The target was the lipase 3-like protein of Nylanderia fulva.

Target sequence: MGIYDISAMITFITNMRSELLHTYIGHSMGATSFYITASKRPEIAQMVRMMINLAPAVYTNHMQSPIRYLVSYKKELQTLLPVIFSYFPAGASIKTTAHFAQIIESGEFRQYDYGRAKNLVIYNLVELPEYDLANITIPVALFYFDDDKLISSMDLKRLSHVLPNVMDLYQISESKFNHLDFLWANNAPQLVYEKIFQIMREENPNNITSTK

Starting minibinder: DVFDRLERFLPSFFARHRGELARAGGNFFILVSLDDDGEELDVAIFAPDPDDPDRPRLVPAARLSSRSSR

In silico complex, binder last:
Amino acid sequence: MGIYDISAMITFITNMRSELLHTYIGHSMGATSFYITASKRPEIAQMVRMMINLAPAVYTNHMQSPIRYLVSYKKELQTLLPVIFSYFPAGASIKTTAHFAQIIESGEFRQYDYGRAKNLVIYNLVELPEYDLANITIPVALFYFDDDKLISSMDLKRLSHVLPNVMDLYQISESKFNHLDFLWANNAPQLVYEKIFQIMREENPNNITSTK
Amino acid sequence: DVFDRLERFLPSFFARHRGELARAGGNFFILVSLDDDGEELDVAIFAPDPDDPDRPRLVPAARLSSRSSR
Repeated sequence: MGIYDISAMITFITNMRSELLHTYIGHSMGATSFYITASKRPEIAQMVRMMINLAPAVYTNHMQSPIRYLVSYKKELQTLLPVIFSYFPAGASIKTTAHFAQIIESGEFRQYDYGRAKNLVIYNLVELPEYDLANITIPVALFYFDDDKLISSMDLKRLSHVLPNVMDLYQISESKFNHLDFLWANNAPQLVYEKIFQIMREENPNNITSTK
Repeated sequence: DVFDRLERFLPSFFARHRGELARAGGNFFILVSLDDDGEELDVAIFAPDPDDPDRPRLVPAARLSSRSSR
């Protein structure tokens, strides 16, 4: 999940400018990476003024995609890899893909399951540690739409109740969006980008100045 | 306003890099940094690196200014 690279990038930028990072924007697993990083290193979250999530991949209990059922066939995983990889980028590692499959199967946001014996060696625990999201206290905006087959609105609402500082839970009103349409649909500027920039302007310290 | 410039930049950026970002499955993240005056904005966009999938790779970054002088 690139946790060290994200931490280093945020730290480098904040040190270079002597300012907090204004916004971290994450799409899908790009948002997941921030939650993993910040759960392990809460000080990294405090270097960021706000986070915007575009269909974040954290809870998956209500995923409607067929991949939900494929992850239960662990013995057949090699024969199913082409199907599973159609939901992940070509660059995703086998471990990253397997970790996400574990999260889909369990419905919990937990660290990697190496198996009971290795878990005890690596974690000093038999049970998998959960990522603790309650300590992520920076403002968070969550973007979603109901027809997303990968990230259900019910799972998004669960995330909004776990996070202590959700500043906006924004439902995109386009029923034909798929998981990637946030990026390049003809109407993405009106449905997505305008709201993002409205939120960023409202959290800009200079926008809060007295304009008497 | 630097956010006006970012608002114009992002759609064209996603159009230019659509193939690369679609191969990444979306899974990108964007770091937005302002100077203390709010006059300059750095935007850096990262996607999974196909050669090292656990390391994000920079898709070309931008520095945007609120200057509107001709």

Every structure and outcome described here was predicted by computer, and none has been tested in the laboratory.

## Position 55

The first candidate changed the binder's arginine 55 to lysine, and predicted affinity stayed about level. In this loop, either side chain only grazed the target's Asp5, so exchanging one positive charge for another had little to disturb. The starting design remained the parent, the best design so far and the basis for the next candidate.

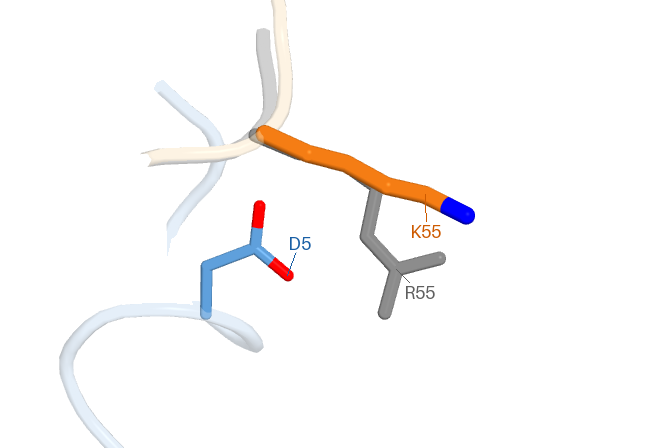
Arginine 55 to lysine beside target Asp5, with the old side chain in gray, the new one in orange and the target's residues in blue. Only one of the repeated predictions is pictured each time, with dashes for its possible hydrogen bonds; only those that persist from model to model count as bonds in the text.

## Position 22

With alanine 22 to tryptophan, predicted affinity fell, and the mutation was dropped. Alanine, in the binder's helix, had rested against target Trp184, and the larger ring reached target Leu180 as well. Nearby, however, binder Asn27 lost its hydrogen bond to target Ser28, so the added bulk may have disturbed the adjoining loop.

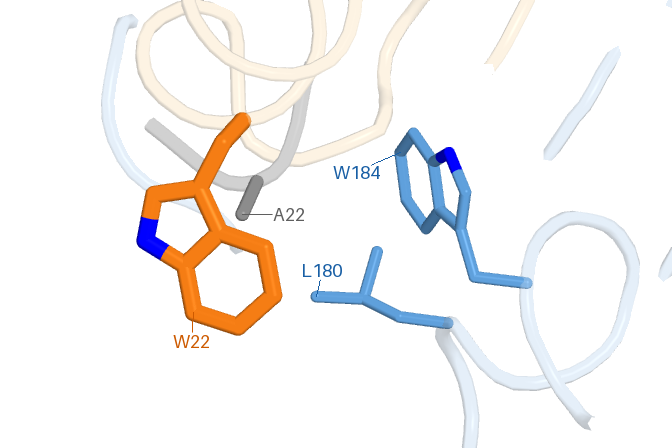
Alanine 22 to tryptophan, with target Leu180 and Trp184.

## Position 3

Phenylalanine 3 to arginine came out behind the parent in the prediction. From the start of the helix, the ring had lain against target His22, Met200, Arg201 and Asn204. Arginine gave up that packing and put a positive charge beside target Arg201, whose salt bridges to binder Asp1 and Asp4 disappeared. Repulsion and lost packing probably both contributed.

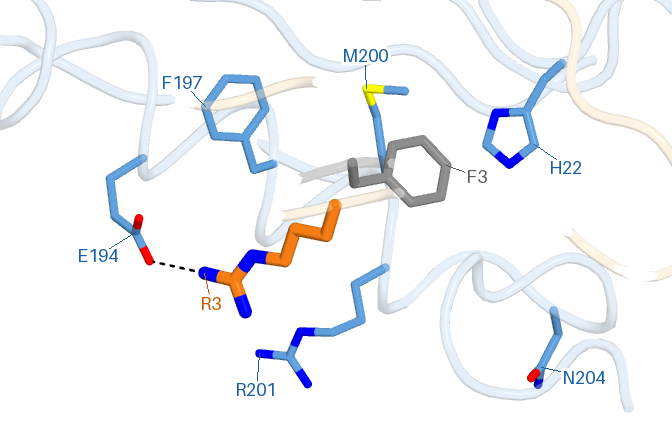
Phenylalanine 3 to arginine, near target His22, Phe197, Met200 and Arg201.

## Positions 7, 40 and 42

This candidate combined glutamate 7 to asparagine, glutamate 40 to glutamine and aspartate 42 to glutamine, and its predicted affinity fell. In the helix, position 7 stayed against target Phe197 but lost its salt bridge to target Arg201. On the second strand, position 42 traded a salt bridge with target Arg17 for a hydrogen bond, while position 40 had hardly been involved. The lost charge pairs may have outweighed any relief from removing a negative charge near target Glu194.

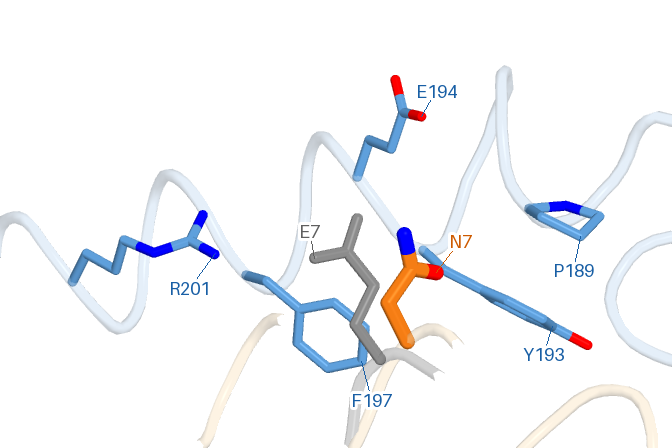
Glutamate 7 to asparagine, near target Tyr193, Glu194, Phe197 and Arg201.

## Positions 30 and 42

The prediction put isoleucine 30 to valine, paired with aspartate 42 to serine, behind the parent. On the binder's first strand, valine preserved both backbone pairing and packing with target Ile25. Serine offered target Arg17 a hydrogen bond in place of a salt bridge, and binder Asn27 lost hydrogen bonds to target Ser28 and Met29. Both candidates lacking binder Asp42 had thus fared worse, though neither changed it alone.

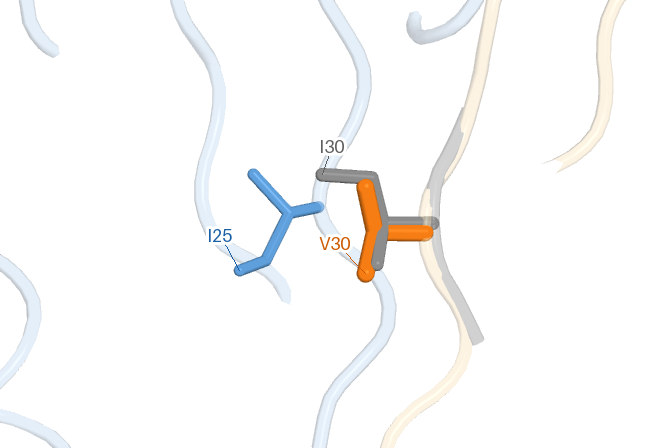
Isoleucine 30 to valine, with target Ile25.

## Position 11

With proline 11 to valine, predicted affinity rose, and this candidate became the parent. Both residues sat against target Tyr193, but elsewhere binder Glu7 now met that tyrosine and binder Leu21 met target Trp184, while binder Phe3 left target His22 and Asn204. Proline lacks the backbone NH that a helix uses for hydrogen bonding, so replacing it may have let the helix settle better.

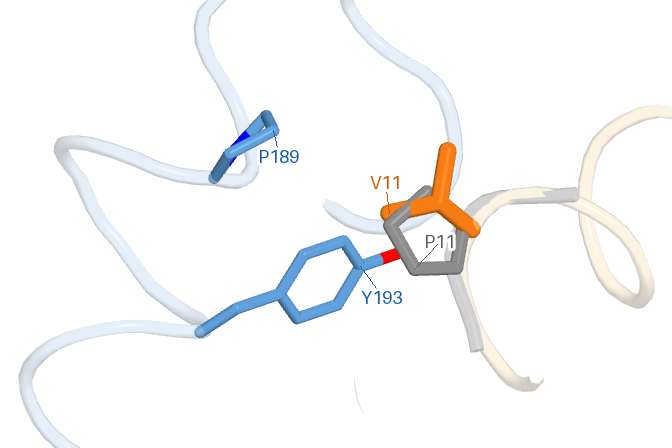
Proline 11 to valine, with target Pro189 and Tyr193.

## Positions 14 and 49

Phenylalanine 14 to tryptophan, together with aspartate 49 to leucine, lowered predicted affinity and was not kept. The helix's phenylalanine had touched target Leu183, Trp184 and Tyr193, whereas tryptophan retained only the tyrosine. Loop position 49 merely brushed target Gly91 either way. A poor fit of the larger ring seemed the likelier cause, although the mutations were not separated.

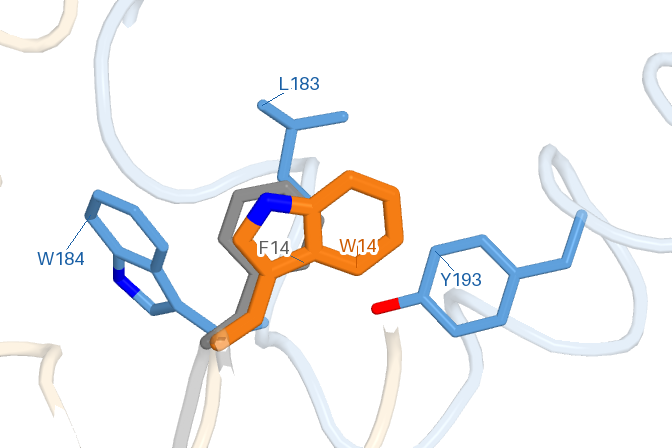
Phenylalanine 14 to tryptophan, with target Leu183, Trp184 and Tyr193.

## Position 27

Next came asparagine 27 to tryptophan, which finished behind the parent in the prediction. In the loop before the first strand, asparagine had hydrogen-bonded to target His27 through its backbone, and to target Ser28 and the backbone of target Met29 through its side chain. Tryptophan leaned on target Met1 and Met29 without those bonds. Hydrophobic contact apparently could not replace a small, well-placed amide.

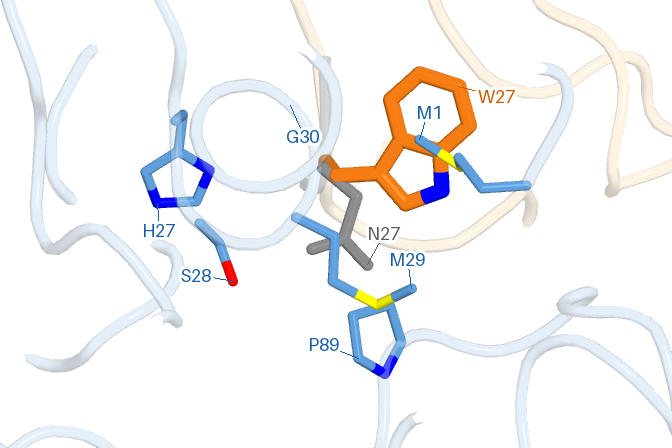
Asparagine 27 to tryptophan, near target Met1, His27, Ser28 and Met29.

## Position 46

Predicted affinity hardly moved with phenylalanine 46 to tyrosine, so the parent stood. Either ring on the second strand lay against target Met9, suggesting that the hydroxyl was tolerated but added little. Shifts elsewhere, including a new salt bridge from binder Asp35 to target Arg17, brought no net gain.

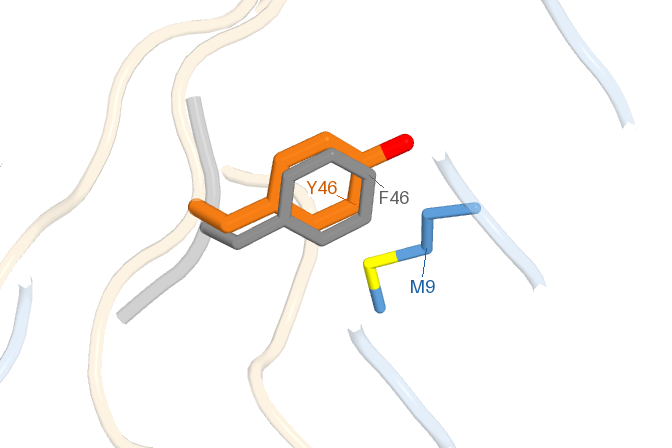
Phenylalanine 46 to tyrosine, with target Met9.

## Positions 23 and 28

When arginine 23 to phenylalanine was combined with phenylalanine 28 to glutamine, predicted affinity fell sharply. The binder's loop residue Phe28 had paired backbones with target His27 and nestled against target His27 and Leu183, whereas glutamine made no lasting contact. The binder took a different pose, in which helix position 23 lost its backbone bond to target Ala90 and set its new ring against target Ile25, His27 and Leu183. A ring supplied from elsewhere seemed a poor substitute for the original arrangement.

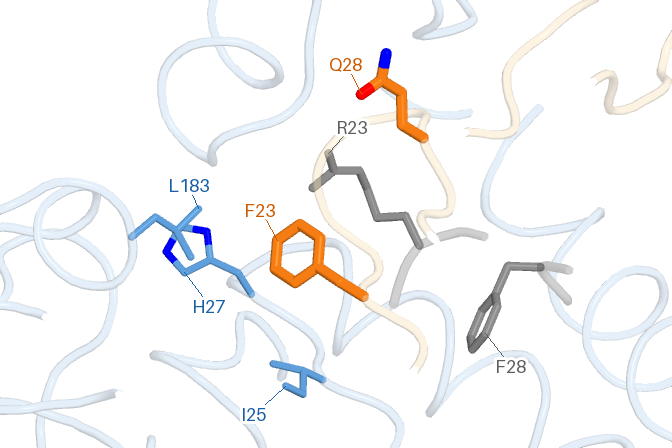
Arginine 23 to phenylalanine and phenylalanine 28 to glutamine, with the old binder laid onto the new pose beside target Ile25, His27 and Leu183.

## Position 3 again

Phenylalanine 3 to tyrosine came out about even in the prediction and was not adopted. Tyrosine kept the parent's packing against target Phe197, Met200 and Arg201, although binder Asp4 lost its salt bridge to that arginine. Set beside the earlier arginine mutation, this suggested that the site suited an uncharged aromatic ring.

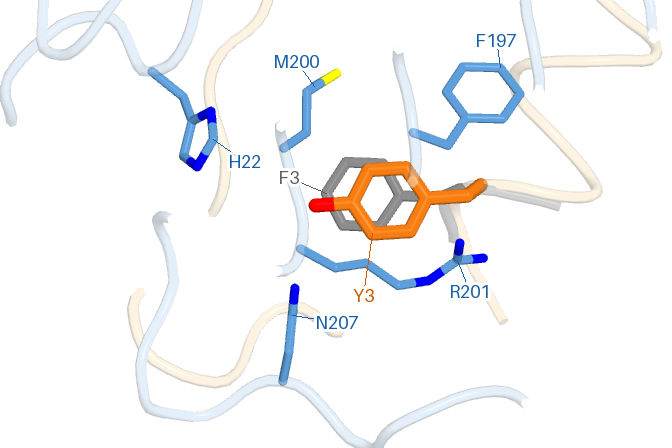
Phenylalanine 3 to tyrosine, near target Phe197, Met200 and Arg201.

## Positions 1, 31 and 32

A candidate carrying aspartate 1 to alanine, leucine 31 to glutamate and valine 32 to alanine came out far behind in the prediction. On the first strand, leucine had occupied a hydrophobic patch formed by target Met9, Ile13, Leu21 and Tyr24. In an altered pose, glutamate paired with target Arg17 but left most of that patch. Binder Ala32 lacked the backbone bond to target His22, and binder Ala1 lacked the salt bridge to target Arg201. Putting a charge at a hydrophobic site was plausibly costly, but any of the three could have contributed.

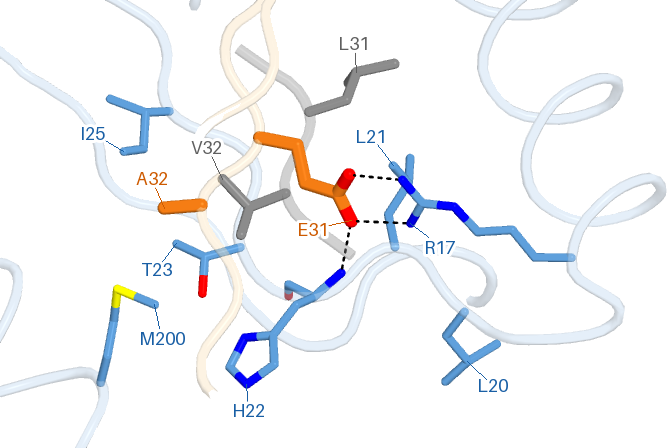
Leucine 31 to glutamate and valine 32 to alanine, near target Arg17, Leu21, His22, Thr23 and Met200.

## Positions 32, 46 and 56

Valine 32 to tyrosine, phenylalanine 46 to methionine and proline 56 to arginine together produced a steep fall in predicted affinity. Tyrosine kept the first strand's backbone bonds and added contact with target Thr23 and Ile25, while methionine still touched target Met9. On the third strand, arginine made hydrogen bonds but gave up proline's packing against target Asp5 and Met9. That loss, or crowding by the tyrosine, might have mattered, but the contacts did not clearly explain so large a fall.

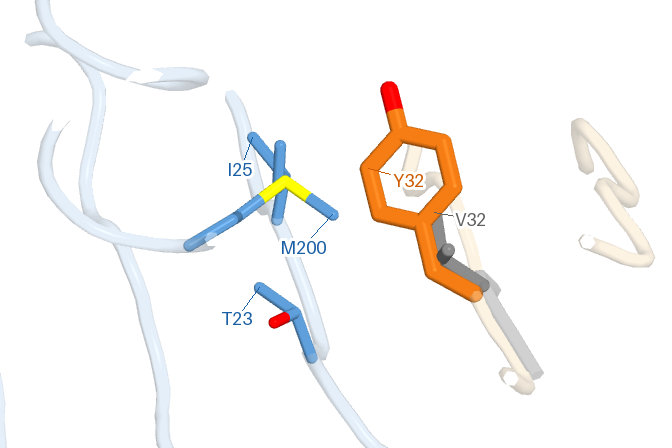
Valine 32 to tyrosine, with target Thr23, Ile25 and Met200.

## Positions 3 and 60

Phenylalanine 3 to tyrosine returned alongside proline 60 to alanine, and the pair came out ahead in the prediction, giving a new parent. Tyrosine again lay against target Phe197, Met200 and Arg201, while position 60, on the third strand, had no stable target contact before or after. Since tyrosine alone had been neutral, the gain seemed to need the alanine, alone or in combination. The contacts did not show why, though removing a proline can make a strand more regular.

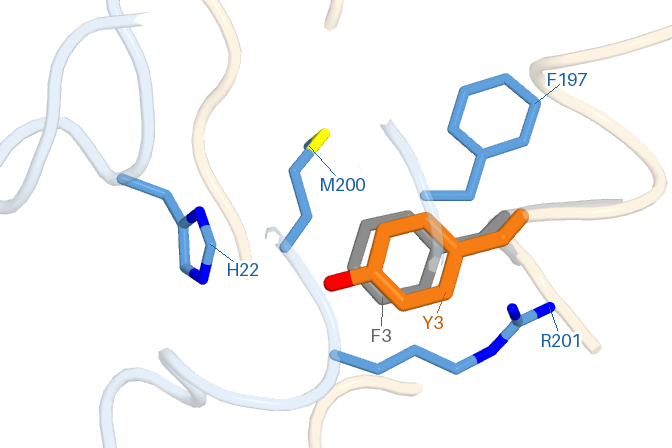
Phenylalanine 3 to tyrosine, with target His22, Phe197, Met200 and Arg201.

## Positions 27, 31 and 36

With asparagine 27 to phenylalanine, leucine 31 to valine and aspartate 36 to glutamate, predicted affinity fell, and the parent was retained. Phenylalanine touched target Met29 and Pro89 but, like tryptophan earlier, lacked asparagine's hydrogen bonds. The shorter valine no longer reached target Met9 or Ile13, and loop position 36 lost a backbone hydrogen bond to target Asn206. Each was a plausible cost.

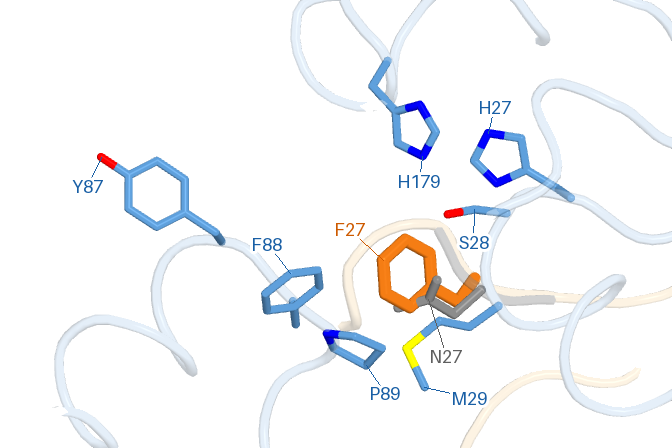
Asparagine 27 to phenylalanine, near target His27, Ser28, Met29 and Pro89.

## Positions 33, 44 and 53

Serine 33 to alanine, alanine 44 to tyrosine and proline 53 to glycine raised predicted affinity, and all three passed into the parent. Tyrosine reached from the second strand to target Ile13, which binder Leu31 no longer touched. Binder Ala33 rested against target Arg17 instead of hydrogen-bonding to it. Glycine exchanged proline's packing along target Gly91, Ala92 and Ser93 for a backbone hydrogen bond to that Gly91, and binder Asp54 engaged target Ser93 more fully. Both the larger side chain and a more pliable loop could have helped, but neither was tried alone.

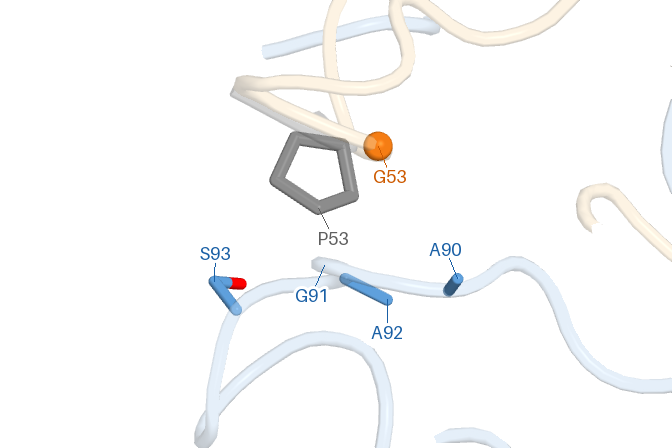
Proline 53 to glycine, with target Ala90, Gly91, Ala92 and Ser93.

## Positions 26 and 53

Glycine 26 to valine with glycine 53 to serine landed far behind the parent in the prediction. Both loop positions gained contacts: valine with target His27, Leu180 and Trp184, and serine with target Ala92 and Ser93. Yet binder Asn27 lost its hydrogen bonds to target His27 and Ser28, and binder Phe14 left target Tyr193. One or both loops may have needed a backbone shape that glycine adopts more easily.

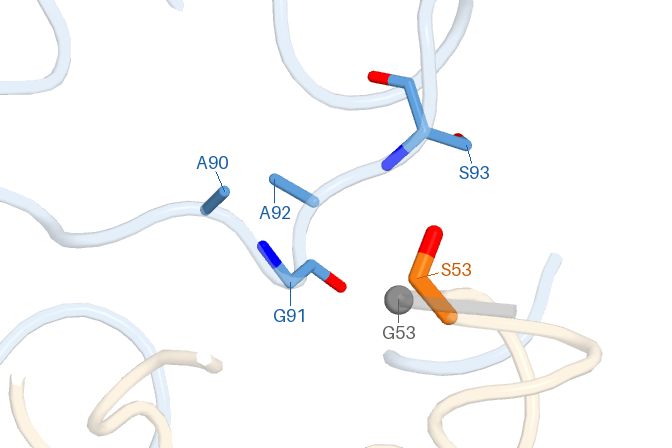
Glycine 53 to serine, with target Ala90, Gly91, Ala92 and Ser93.

## What the predictions favored

The best design overall came out far ahead of the start in the prediction, with a confidently modelled interface. It carried phenylalanine 3 to tyrosine, proline 11 to valine, serine 33 to alanine, alanine 44 to tyrosine, proline 53 to glycine and proline 60 to alanine.

Final sequence: DVYDRLERFLVSFFARHRGELARAGGNFFILVALDDDGEELDVYIFAPDPDDGDRPRLVAAARLSSRSSR

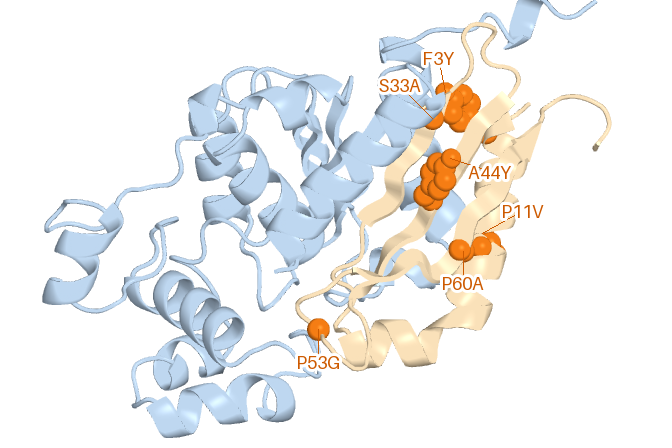
The final complex, with the target in pale blue, the binder in pale orange and the side chains that differ from the start as orange spheres.

The predictions favored a binder whose residues 28, 30 and 32 paired backbones with the target strand running from His22 to His27. Along that stretch of the binder, they favored a hydrogen-bonding asparagine at 27, phenylalanine at 28, and hydrophobic isoleucine, leucine and valine at 30 to 32. On the binder's helix, they favored phenylalanine or tyrosine at 3 by target Phe197 and Met200, with valine at 11 and phenylalanine at 14 by target Tyr193. The best design also kept acidic residues facing target Arg17 and Arg201, aromatic rings at 44 and 46 over target Ile13 and Met9, and glycines at 26 and 53, though much of that evidence came from combined mutations.

The predictions disfavored a positive charge at binder position 3 and large rings at 22 or 27. Less certainly, they disfavored tryptophan at 14, glutamine at 28, and a charged or shorter residue at 31. Every gain included the removal of a proline, but the candidate that replaced binder Pro56 fell far behind, so that was no general rule. Extra contact from larger side chains repeatedly failed to raise predicted affinity when existing hydrogen bonds, especially those of binder Asn27, were lost along the way.